Student: The target is single-stranded DNA-binding protein from Fructobacillus fructosus, possibly just one domain of it.

Its sequence is: MINRVVLTGRLTKDVEVRYTQSGVAVGSFNLAVQRPFKDANGERESDFINAVIWRKAAENFANFTGKGALVAIEGRLQTRN

The starting antibody Fv is: VH: QVQLTESGPGLVAPSQSLSITCTVSGFSITGQKMHWVRQPPGKGLEWLVVILNERNIHYNSALKSRLSISKDNSKSQVFLKMNSLQTDDTAMYYCARNAAMAYWGQGTTLTVSS VL: DIELTQSPATLSVTPGDSVSLSCRASQSVKQQLHWYQQKSHESPRLLIKYTFVLESGIPSRFSGSGSGTDFTLSINSVETEDFGMYFCQQNYEYPYTFGGGTKLEIK

Predicted complex (target, then binder):
């Protein structure tokens, strides 16, 4: 089944990096994705999407990005409790 | 081999401005987080600023009104300007790279004195 | 601003001793806590990133632990080249901040 998410947005905070007990890097971040339309006040609202990036890419993402940076991501949608 | 080298004026009078340069060799600074950190003689470290690019800069709020940073990717250089110098701005000034600062220059000394 | 408090301010030991250095944050920094060594007249050197990950080229006698607000740098069997200043640093929230440092000196 198709499960693909492609987003462009701005980081709301620096990527939070942690390492698992087995030494795998995990990067958590939140992306502000501006909606394509204006509300009644003439302002564009944003959706705030939580995302995770794994392994070597996690630390690299943290090094090459920061709070407020414009980024493009591609991944899979996943729900969590 | 990665190397960061700071250069600056050494001695500056109070109320004047500091301009210091970090020159980087051995890797591209394009898209890289670059920091300035200072250390007064015999004291601890104070983080000043990080730059990713001209649209992504975060200053230490205590010093923001006096600091300006820019980056020339083609010359592999990062520039720091600090205005309205006072004697307590006397310190070693370091540039550093990465989110966790894995690479540091050797530092350049600034003395602010009459 | 997140304040990092390091203790003790000075630690006097004999080579071969094992030591622990403390860093306490005024609020949670998760695992975004890093340790640096600075010897006299030298630039800081990254020892440990993200609480416990040893930087390349750092001896395995160094280790880190903790999370949230309480962090520890441990040195198993101190060697003569280990004497100097040790700083913790957080990059969880702007402005980034350093602890005041712990001086490791020969007894």
């Amino acid at each position: 089944m198709i499960n693909r998410v492609v987003l462009t947005g701005r980081l709301t905070k620096d990527v939070e990096v942690r390492y698992t007990q087995s030494g795998v890097a995990v990067g958590s971040f939140n992306l502000a994705v501006q909606r394509p339309f204006k509300d009644a006040n003439g302002e564009r609202e944003s959706d705030f999407i939580n995302a995770v990036i794994w392994r070597k890419a996690a630390e690299n993402f943290a090094n090459f990005t920061g709070k407020g940076a414009l980024v493009a991501i591609e991944g899979r949608l996943q729900t969590r409790n | 081999q990665v190397q960061l080298t700071e250069s600056g004026p050494g001695l500056v009078a109070p109320s004047q401005s500091l301009s210091i340069t970090c020159t980087v060799s051995g890797f591209s600074i394009t898209g890289q987080k670059m920091h300035w950190v200072r250390q007064p003689p015999g004291k601890g470290l104070e983080w000043l600023v990080v730059i990713l690019n001209e649209r992504n800069i975060h200053y230490n709020s205590a010093l923001k009104s006096r600091l300006s940073i820019s980056k020339d990717n083609s010359k592999s250089q990062v520039f720091l300007k600090m205005n309205s110098l006072q004697t307590d701005d006397t310190a070693m000034y370091y540039c550093a790279r990465n989110a966790a600062m894995a690479y540091w220059g050797q530092g350049t000394t600034l003395t602010v004195s009459s | 601003d997140i304040e990092l408090t390091q203790s003790p301010a000075t630690l006097s030991v004999t080579p071969g001793d094992s030591v622990s250095l403390s860093c306490r944050a005024s609020q949670s920094v998760k695992q975004q806590l890093h340790w640096y060594q600075q010897k006299s007249h030298e630039s800081p050197r990254l020892l440990i990133k993200y609480t416990f990950v040893l930087e390349s080229g750092i001896p395995s006698r160094f280790s880190g632990s903790g999370s949230g607000t309480d962090f520890t740098l441990s040195i198993n069997s101190v060697e003569t080249e280990d004497f100097g200043m040790y700083f913790c640093q957080q990059n969880y929230e702007y402005p980034y901040t350093f602890g005041g440092g712990t001086k490791l000196e020969i007894k």

Where is the site?

Tutor: It spans two stretches of the target: a loop and strand from Lys13 to Tyr19, and a helix, loop and strand contributing Glu59 and Ala62 through Ala69. Numbering is sequential along each chain, with no antibody scheme. All structures and binding effects here are computed, and none is measured.

Student: What happens on changing light-chain threonine 51 to alanine?

Tutor: Predicted binding is about the same, so the starting design remains the current lead. Neither residue keeps contact with the target, although heavy-chain Ala99 now meets target Ala62.

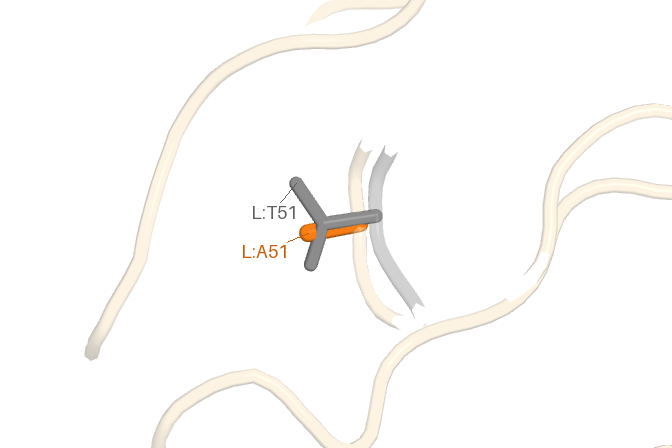
Light-chain threonine 51 to alanine, with the old side chain gray and the new one orange; target residues, otherwise blue, are too distant to appear. In every panel, a dashed line is a polar contact in that particular model; the text counts only contacts that most of the models share.

Student: And light-chain valine 53 to leucine?

Tutor: It is a comparable predicted binder and is not adopted. Either side chain rests against target Tyr19, but light-chain Gln31 and Phe52 lose their contacts with that tyrosine.

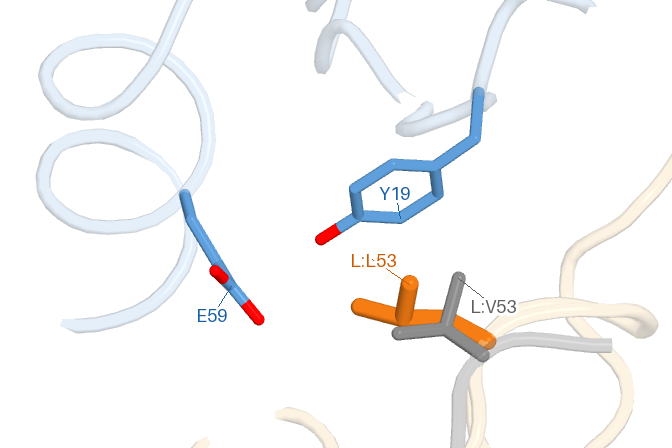
Light-chain valine 53 to leucine, with target Tyr19 and Glu59.

Student: What about light-chain asparagine 91 to glutamine?

Tutor: That makes a poorer predicted binder. Asparagine only grazes target Asp14, and glutamine has no lasting contact. Heavy-chain Lys33 loses its salt bridge to target Asp14, while heavy-chain Asn98 and Ala99 lose contacts with target Asn63. The longer side chain may disturb its neighbours.

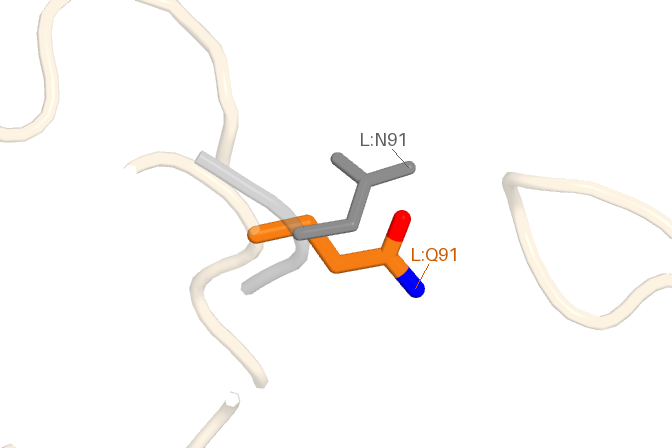
Light-chain asparagine 91 to glutamine, with no target residue near enough to draw.

Student: Suppose light-chain phenylalanine 52 to proline accompanies light-chain valine 53 to leucine?

Tutor: The pair gives a better predicted binder, which becomes the current lead. Proline gives up target Tyr19, while leucine stays against it. Heavy-chain Lys33 gains a backbone-to-backbone hydrogen bond with target Asn63, heavy-chain Ala99 meets target Ala62, and light-chain Tyr92 meets target Glu16, though light-chain Lys30 and Gln31 lose some contact. Leucine alone is neutral, so proline may help by reshaping the loop, perhaps jointly with it.

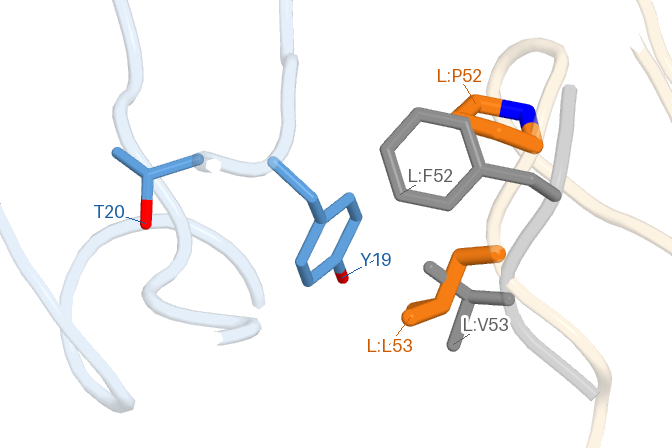
Light-chain phenylalanine 52 to proline and valine 53 to leucine, with target Tyr19 and Thr20.

Student: How does light-chain tyrosine 50 to valine fare?

Tutor: It is a far poorer predicted binder. Valine still touches target Val17 and Tyr19, and adds Arg18, but the newly gained heavy-chain contacts with target Ala62 and Asn63 disappear. The large ring may help seat both chains.

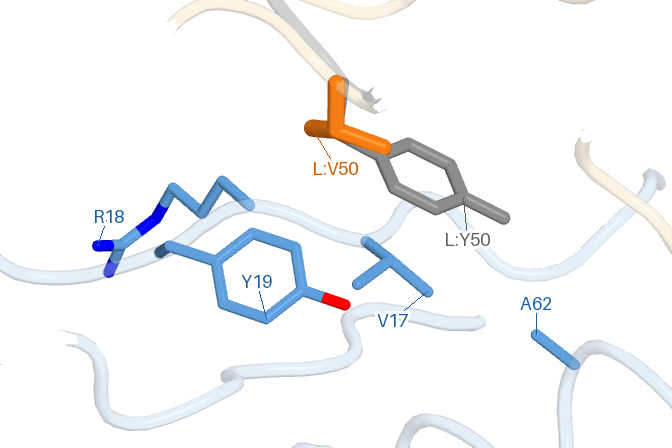
Light-chain tyrosine 50 to valine, with target Val17, Arg18, Tyr19 and Ala62.

Student: And light-chain glutamine 31 to valine?

Tutor: Predicted binding hardly moves, so glutamine stays. Both lie against target Arg18, suggesting that this contact does not need the amide.

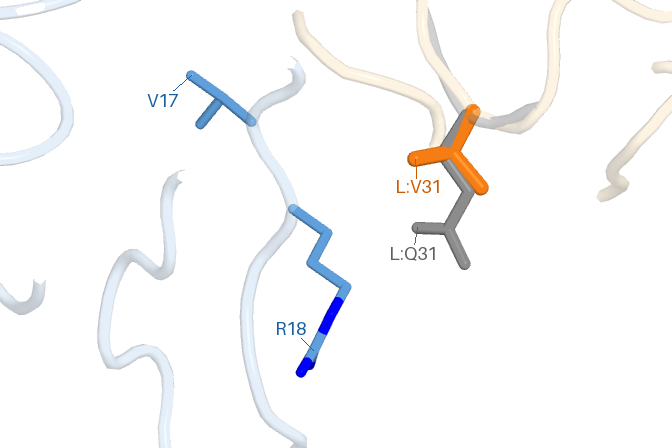
Light-chain glutamine 31 to valine, with target Val17 and Arg18.

Student: What does heavy-chain leucine 52 to asparagine do?

Tutor: It yields a better predicted binder and is carried forward. Both residues sit against target Phe64 and Thr65. Heavy-chain Asn56 gains a hydrogen bond to the target Gly66 backbone and contact with target Ala69, while heavy-chain Lys33 loses its salt bridge and its bond to the target Ala62 backbone. A compact polar residue may suit this stretch of accessible backbone.

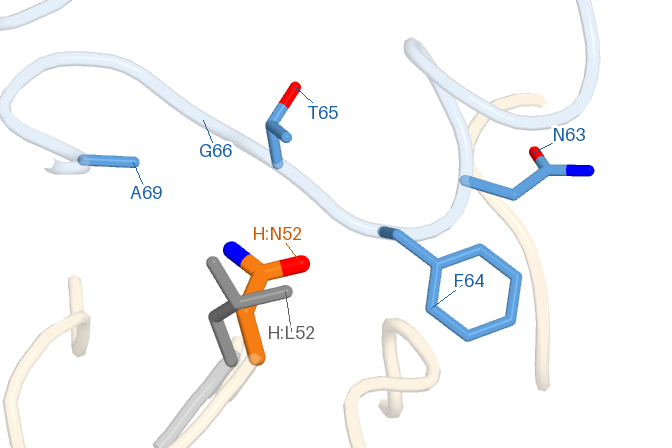
Heavy-chain leucine 52 to asparagine, with target Phe64, Thr65, Gly66 and Ala69.

Student: What if one step combines heavy-chain asparagine 98 to glycine, light-chain lysine 30 to arginine and light-chain tyrosine 50 to asparagine?

Tutor: The result is a poorer predicted binder than the current lead. Arginine forms a salt bridge with target Glu16, which lysine only brushes. The new asparagine keeps tyrosine's partners and bonds to the target Val17 backbone, but glycine nearly loses target Asn63. Lost bulk may outweigh the polar gains, though no single substitution can be blamed.

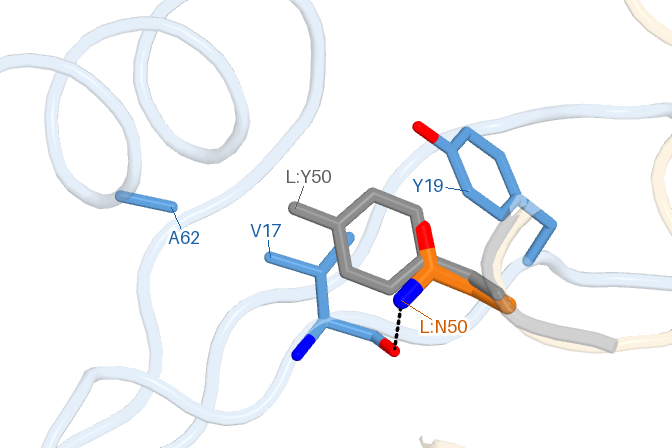
Light-chain tyrosine 50 to asparagine, with target Val17, Tyr19 and Ala62.

Student: And heavy-chain histidine 58 to tyrosine?

Tutor: This is a poorer predicted binder. Both rings touch target Lys67 and bond to its backbone. Among the surrounding shifts, heavy-chain Asn56 loses its bond to target Gly66, so the larger ring may crowd the loop.

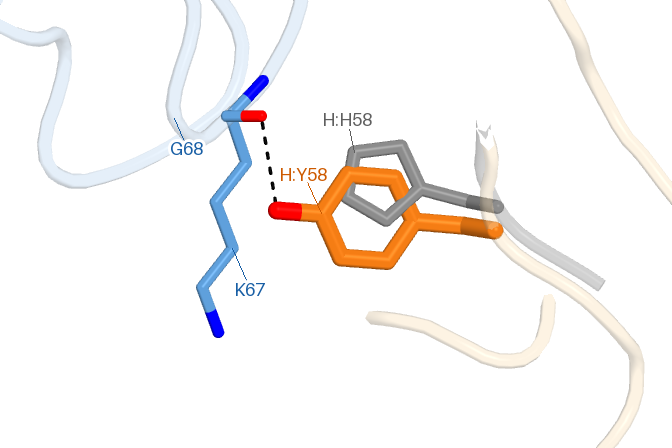
Heavy-chain histidine 58 to tyrosine, with target Lys67 and Gly68.

Student: How about heavy-chain alanine 99 to valine?

Tutor: Valine makes a poorer predicted binder. It keeps the contact with target Ala62 and the hydrogen bond from its own backbone to target Asn63, and now also presses against Asn63. Contacts rearrange around heavy-chain Asn52 and Asn56, suggesting that the branching shifts the fit.

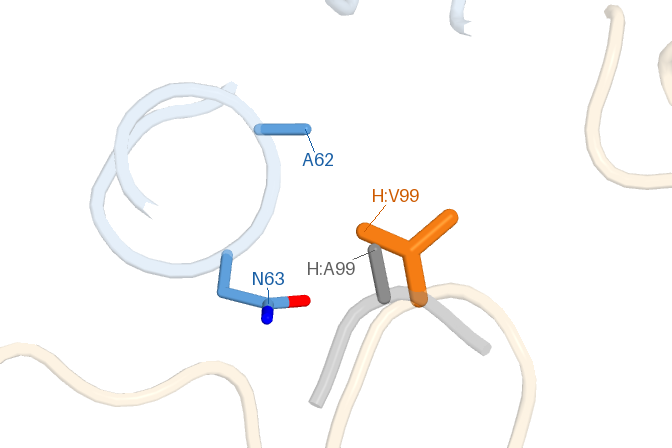
Heavy-chain alanine 99 to valine, with target Ala62 and Asn63.

Student: What comes of heavy-chain glutamine 32 to serine, heavy-chain asparagine 52 to glycine and light-chain leucine 53 to valine?

Tutor: Together they give a poorer predicted binder. Serine retains target Phe64 and valine retains target Tyr19, but glycine abandons target Phe64 and Thr65, and heavy-chain Asn56 loses its bond to target Gly66. Those losses might explain it, but the substitutions are not separated.

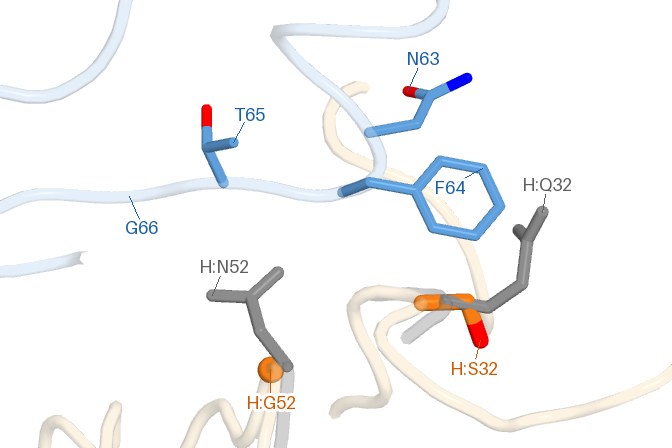
Heavy-chain glutamine 32 to serine and asparagine 52 to glycine, with target Asn63 through Gly66.

Student: And light-chain tyrosine 94 to asparagine?

Tutor: The two designs are similar predicted binders, and tyrosine stays. It hydrogen-bonds to target Asp14 and lies against Asp14 and Lys67, whereas asparagine merely skims Lys67. The contacts don't explain why this costs so little.

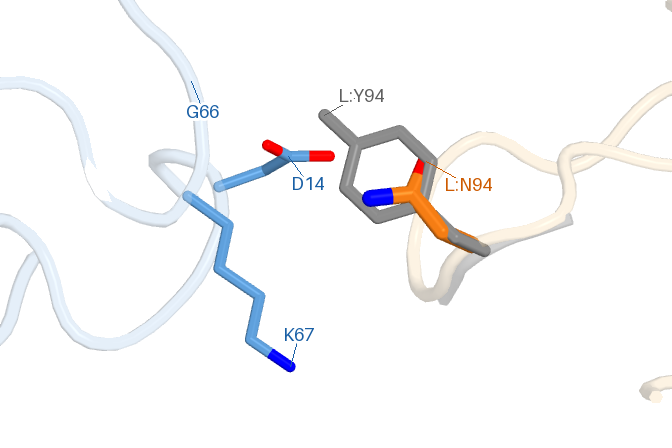
Light-chain tyrosine 94 to asparagine, with target Asp14, Gly66 and Lys67.

Student: What about heavy-chain asparagine 52 to serine, heavy-chain asparagine 98 to tyrosine and light-chain tyrosine 94 to leucine?

Tutor: Predicted binding is roughly level, so none is kept. Serine has only glancing contact with target Phe64 through Gly66, the new tyrosine retains target Asn63, and leucine keeps target Lys67 but loses Asp14. Heavy-chain Lys33 recovers its bonds to target Asp14 and Ala62, possibly compensating.

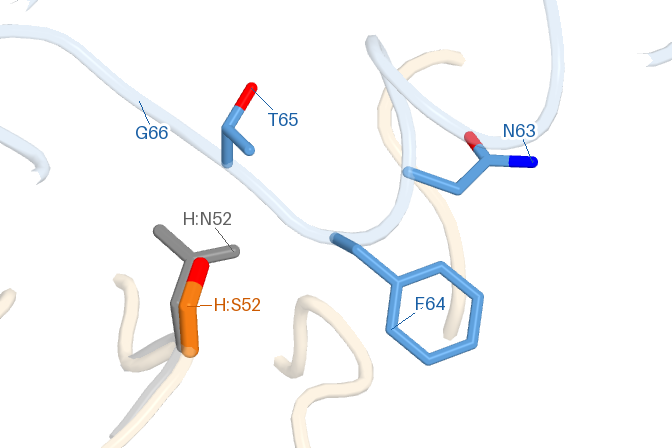
Heavy-chain asparagine 52 to serine, with target Asn63 through Gly66.

Student: And heavy-chain asparagine 52 to glutamine, light-chain leucine 53 to isoleucine and light-chain tyrosine 94 to phenylalanine?

Tutor: That combination is a far poorer predicted binder. Glutamine bonds to the target Phe64 backbone but loses Thr65, isoleucine retains target Tyr19, and phenylalanine, lacking the hydroxyl, loses target Asp14. Heavy-chain Asn56 also loses its bond to target Gly66. Since light-chain position 94 tolerates asparagine, glutamine's extra length is a plausible but unproven cause.

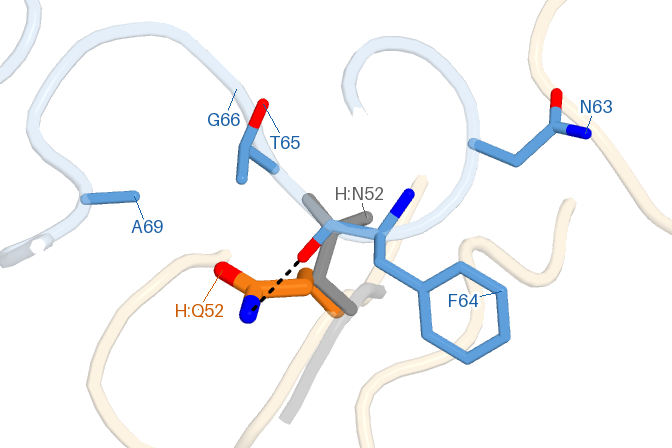
Heavy-chain asparagine 52 to glutamine, with target Phe64, Thr65, Gly66 and Ala69.

Student: What does light-chain tyrosine 96 to tryptophan change?

Tutor: Little in predicted binding, so the current lead stands. Packing replaces the hydrogen bond to target Asp14, and heavy-chain Lys33 regains its salt bridge there, perhaps an even trade.

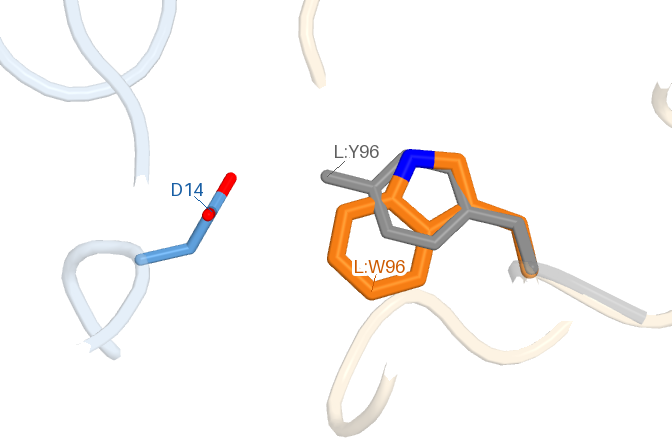
Light-chain tyrosine 96 to tryptophan, with target Asp14.

Student: How about glutamine 32 to arginine, methionine 101 to leucine and alanine 102 to aspartate, all heavy-chain?

Tutor: This step produces a better predicted binder, which becomes the current lead. Arginine lies against target Phe64 as glutamine does, and the other two positions have no persistent target contact before or after. Heavy-chain Lys33 regains its bonds to target Asp14 and Ala62, while packing is lost between heavy-chain Asn52 and target Phe64, and between light-chain Tyr94 and target Lys67. The benefit may be indirect and cannot be assigned to one substitution.

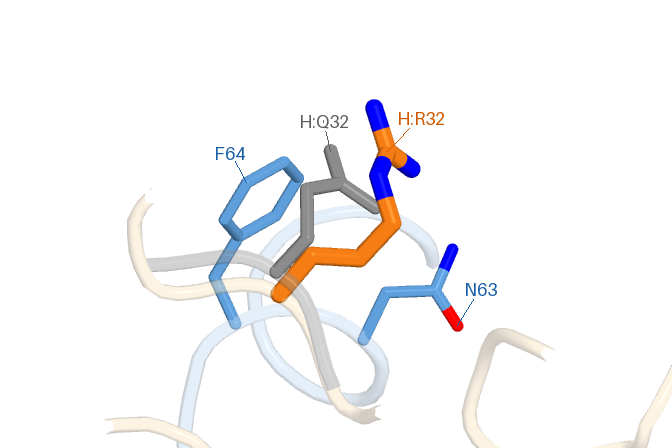
Heavy-chain glutamine 32 to arginine, with target Asn63 and Phe64.

Student: Which design is best overall?

Tutor: That one, a far better predicted binder than the start, with a confidently modelled interface. It carries light-chain Pro52 and Leu53, and heavy-chain Arg32, Asn52, Leu101 and Asp102.

Its sequence is: VH: QVQLTESGPGLVAPSQSLSITCTVSGFSITGRKMHWVRQPPGKGLEWLVVINNERNIHYNSALKSRLSISKDNSKSQVFLKMNSLQTDDTAMYYCARNAALDYWGQGTTLTVSS VL: DIELTQSPATLSVTPGDSVSLSCRASQSVKQQLHWYQQKSHESPRLLIKYTPLLESGIPSRFSGSGSGTDFTLSINSVETEDFGMYFCQQNYEYPYTFGGGTKLEIK

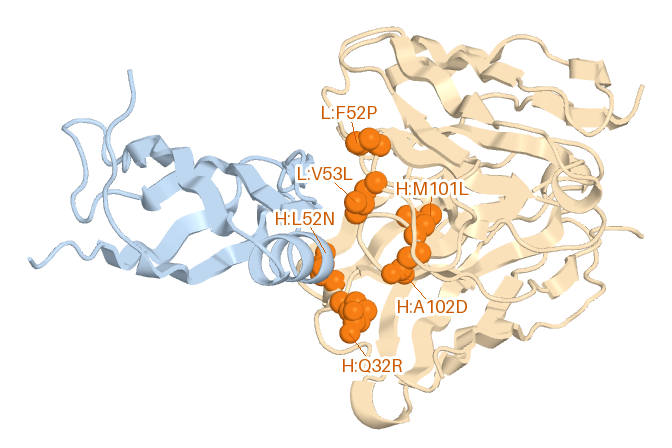
The whole final complex, with the target pale blue, the binder pale orange and side chains that differ from the start as orange spheres.

Student: So what does this target want from a binder?

Tutor: Along target Ala62 to Ala69, the predictions favor hydrogen bonds to the backbone from polar side chains: heavy-chain Lys33, Asn52, Asn56 and His58. They also favor small heavy-chain Ala99 against the helix, where heavy-chain Asn98 and Arg32 cover target Asn63 and Phe64.

On the other stretch, they favor aromatic light-chain Tyr50 against target Val17 and Tyr19, with light-chain Pro52 and hydrophobic Leu53 alongside. Target Asp14 and Glu16 pair with the positive charges of heavy-chain Lys33 and light-chain Lys30, respectively. Light-chain positions 31, 51, 94 and 96 tolerate the single substitutions tried.

The predictions argue against shrinking light-chain Tyr50, lengthening light-chain Asn91, or enlarging heavy-chain His58 or Ala99. Glycine and glutamine at heavy-chain position 52 are suspect too, though only seen in combinations. An added salt bridge does not by itself ensure a better predicted binder.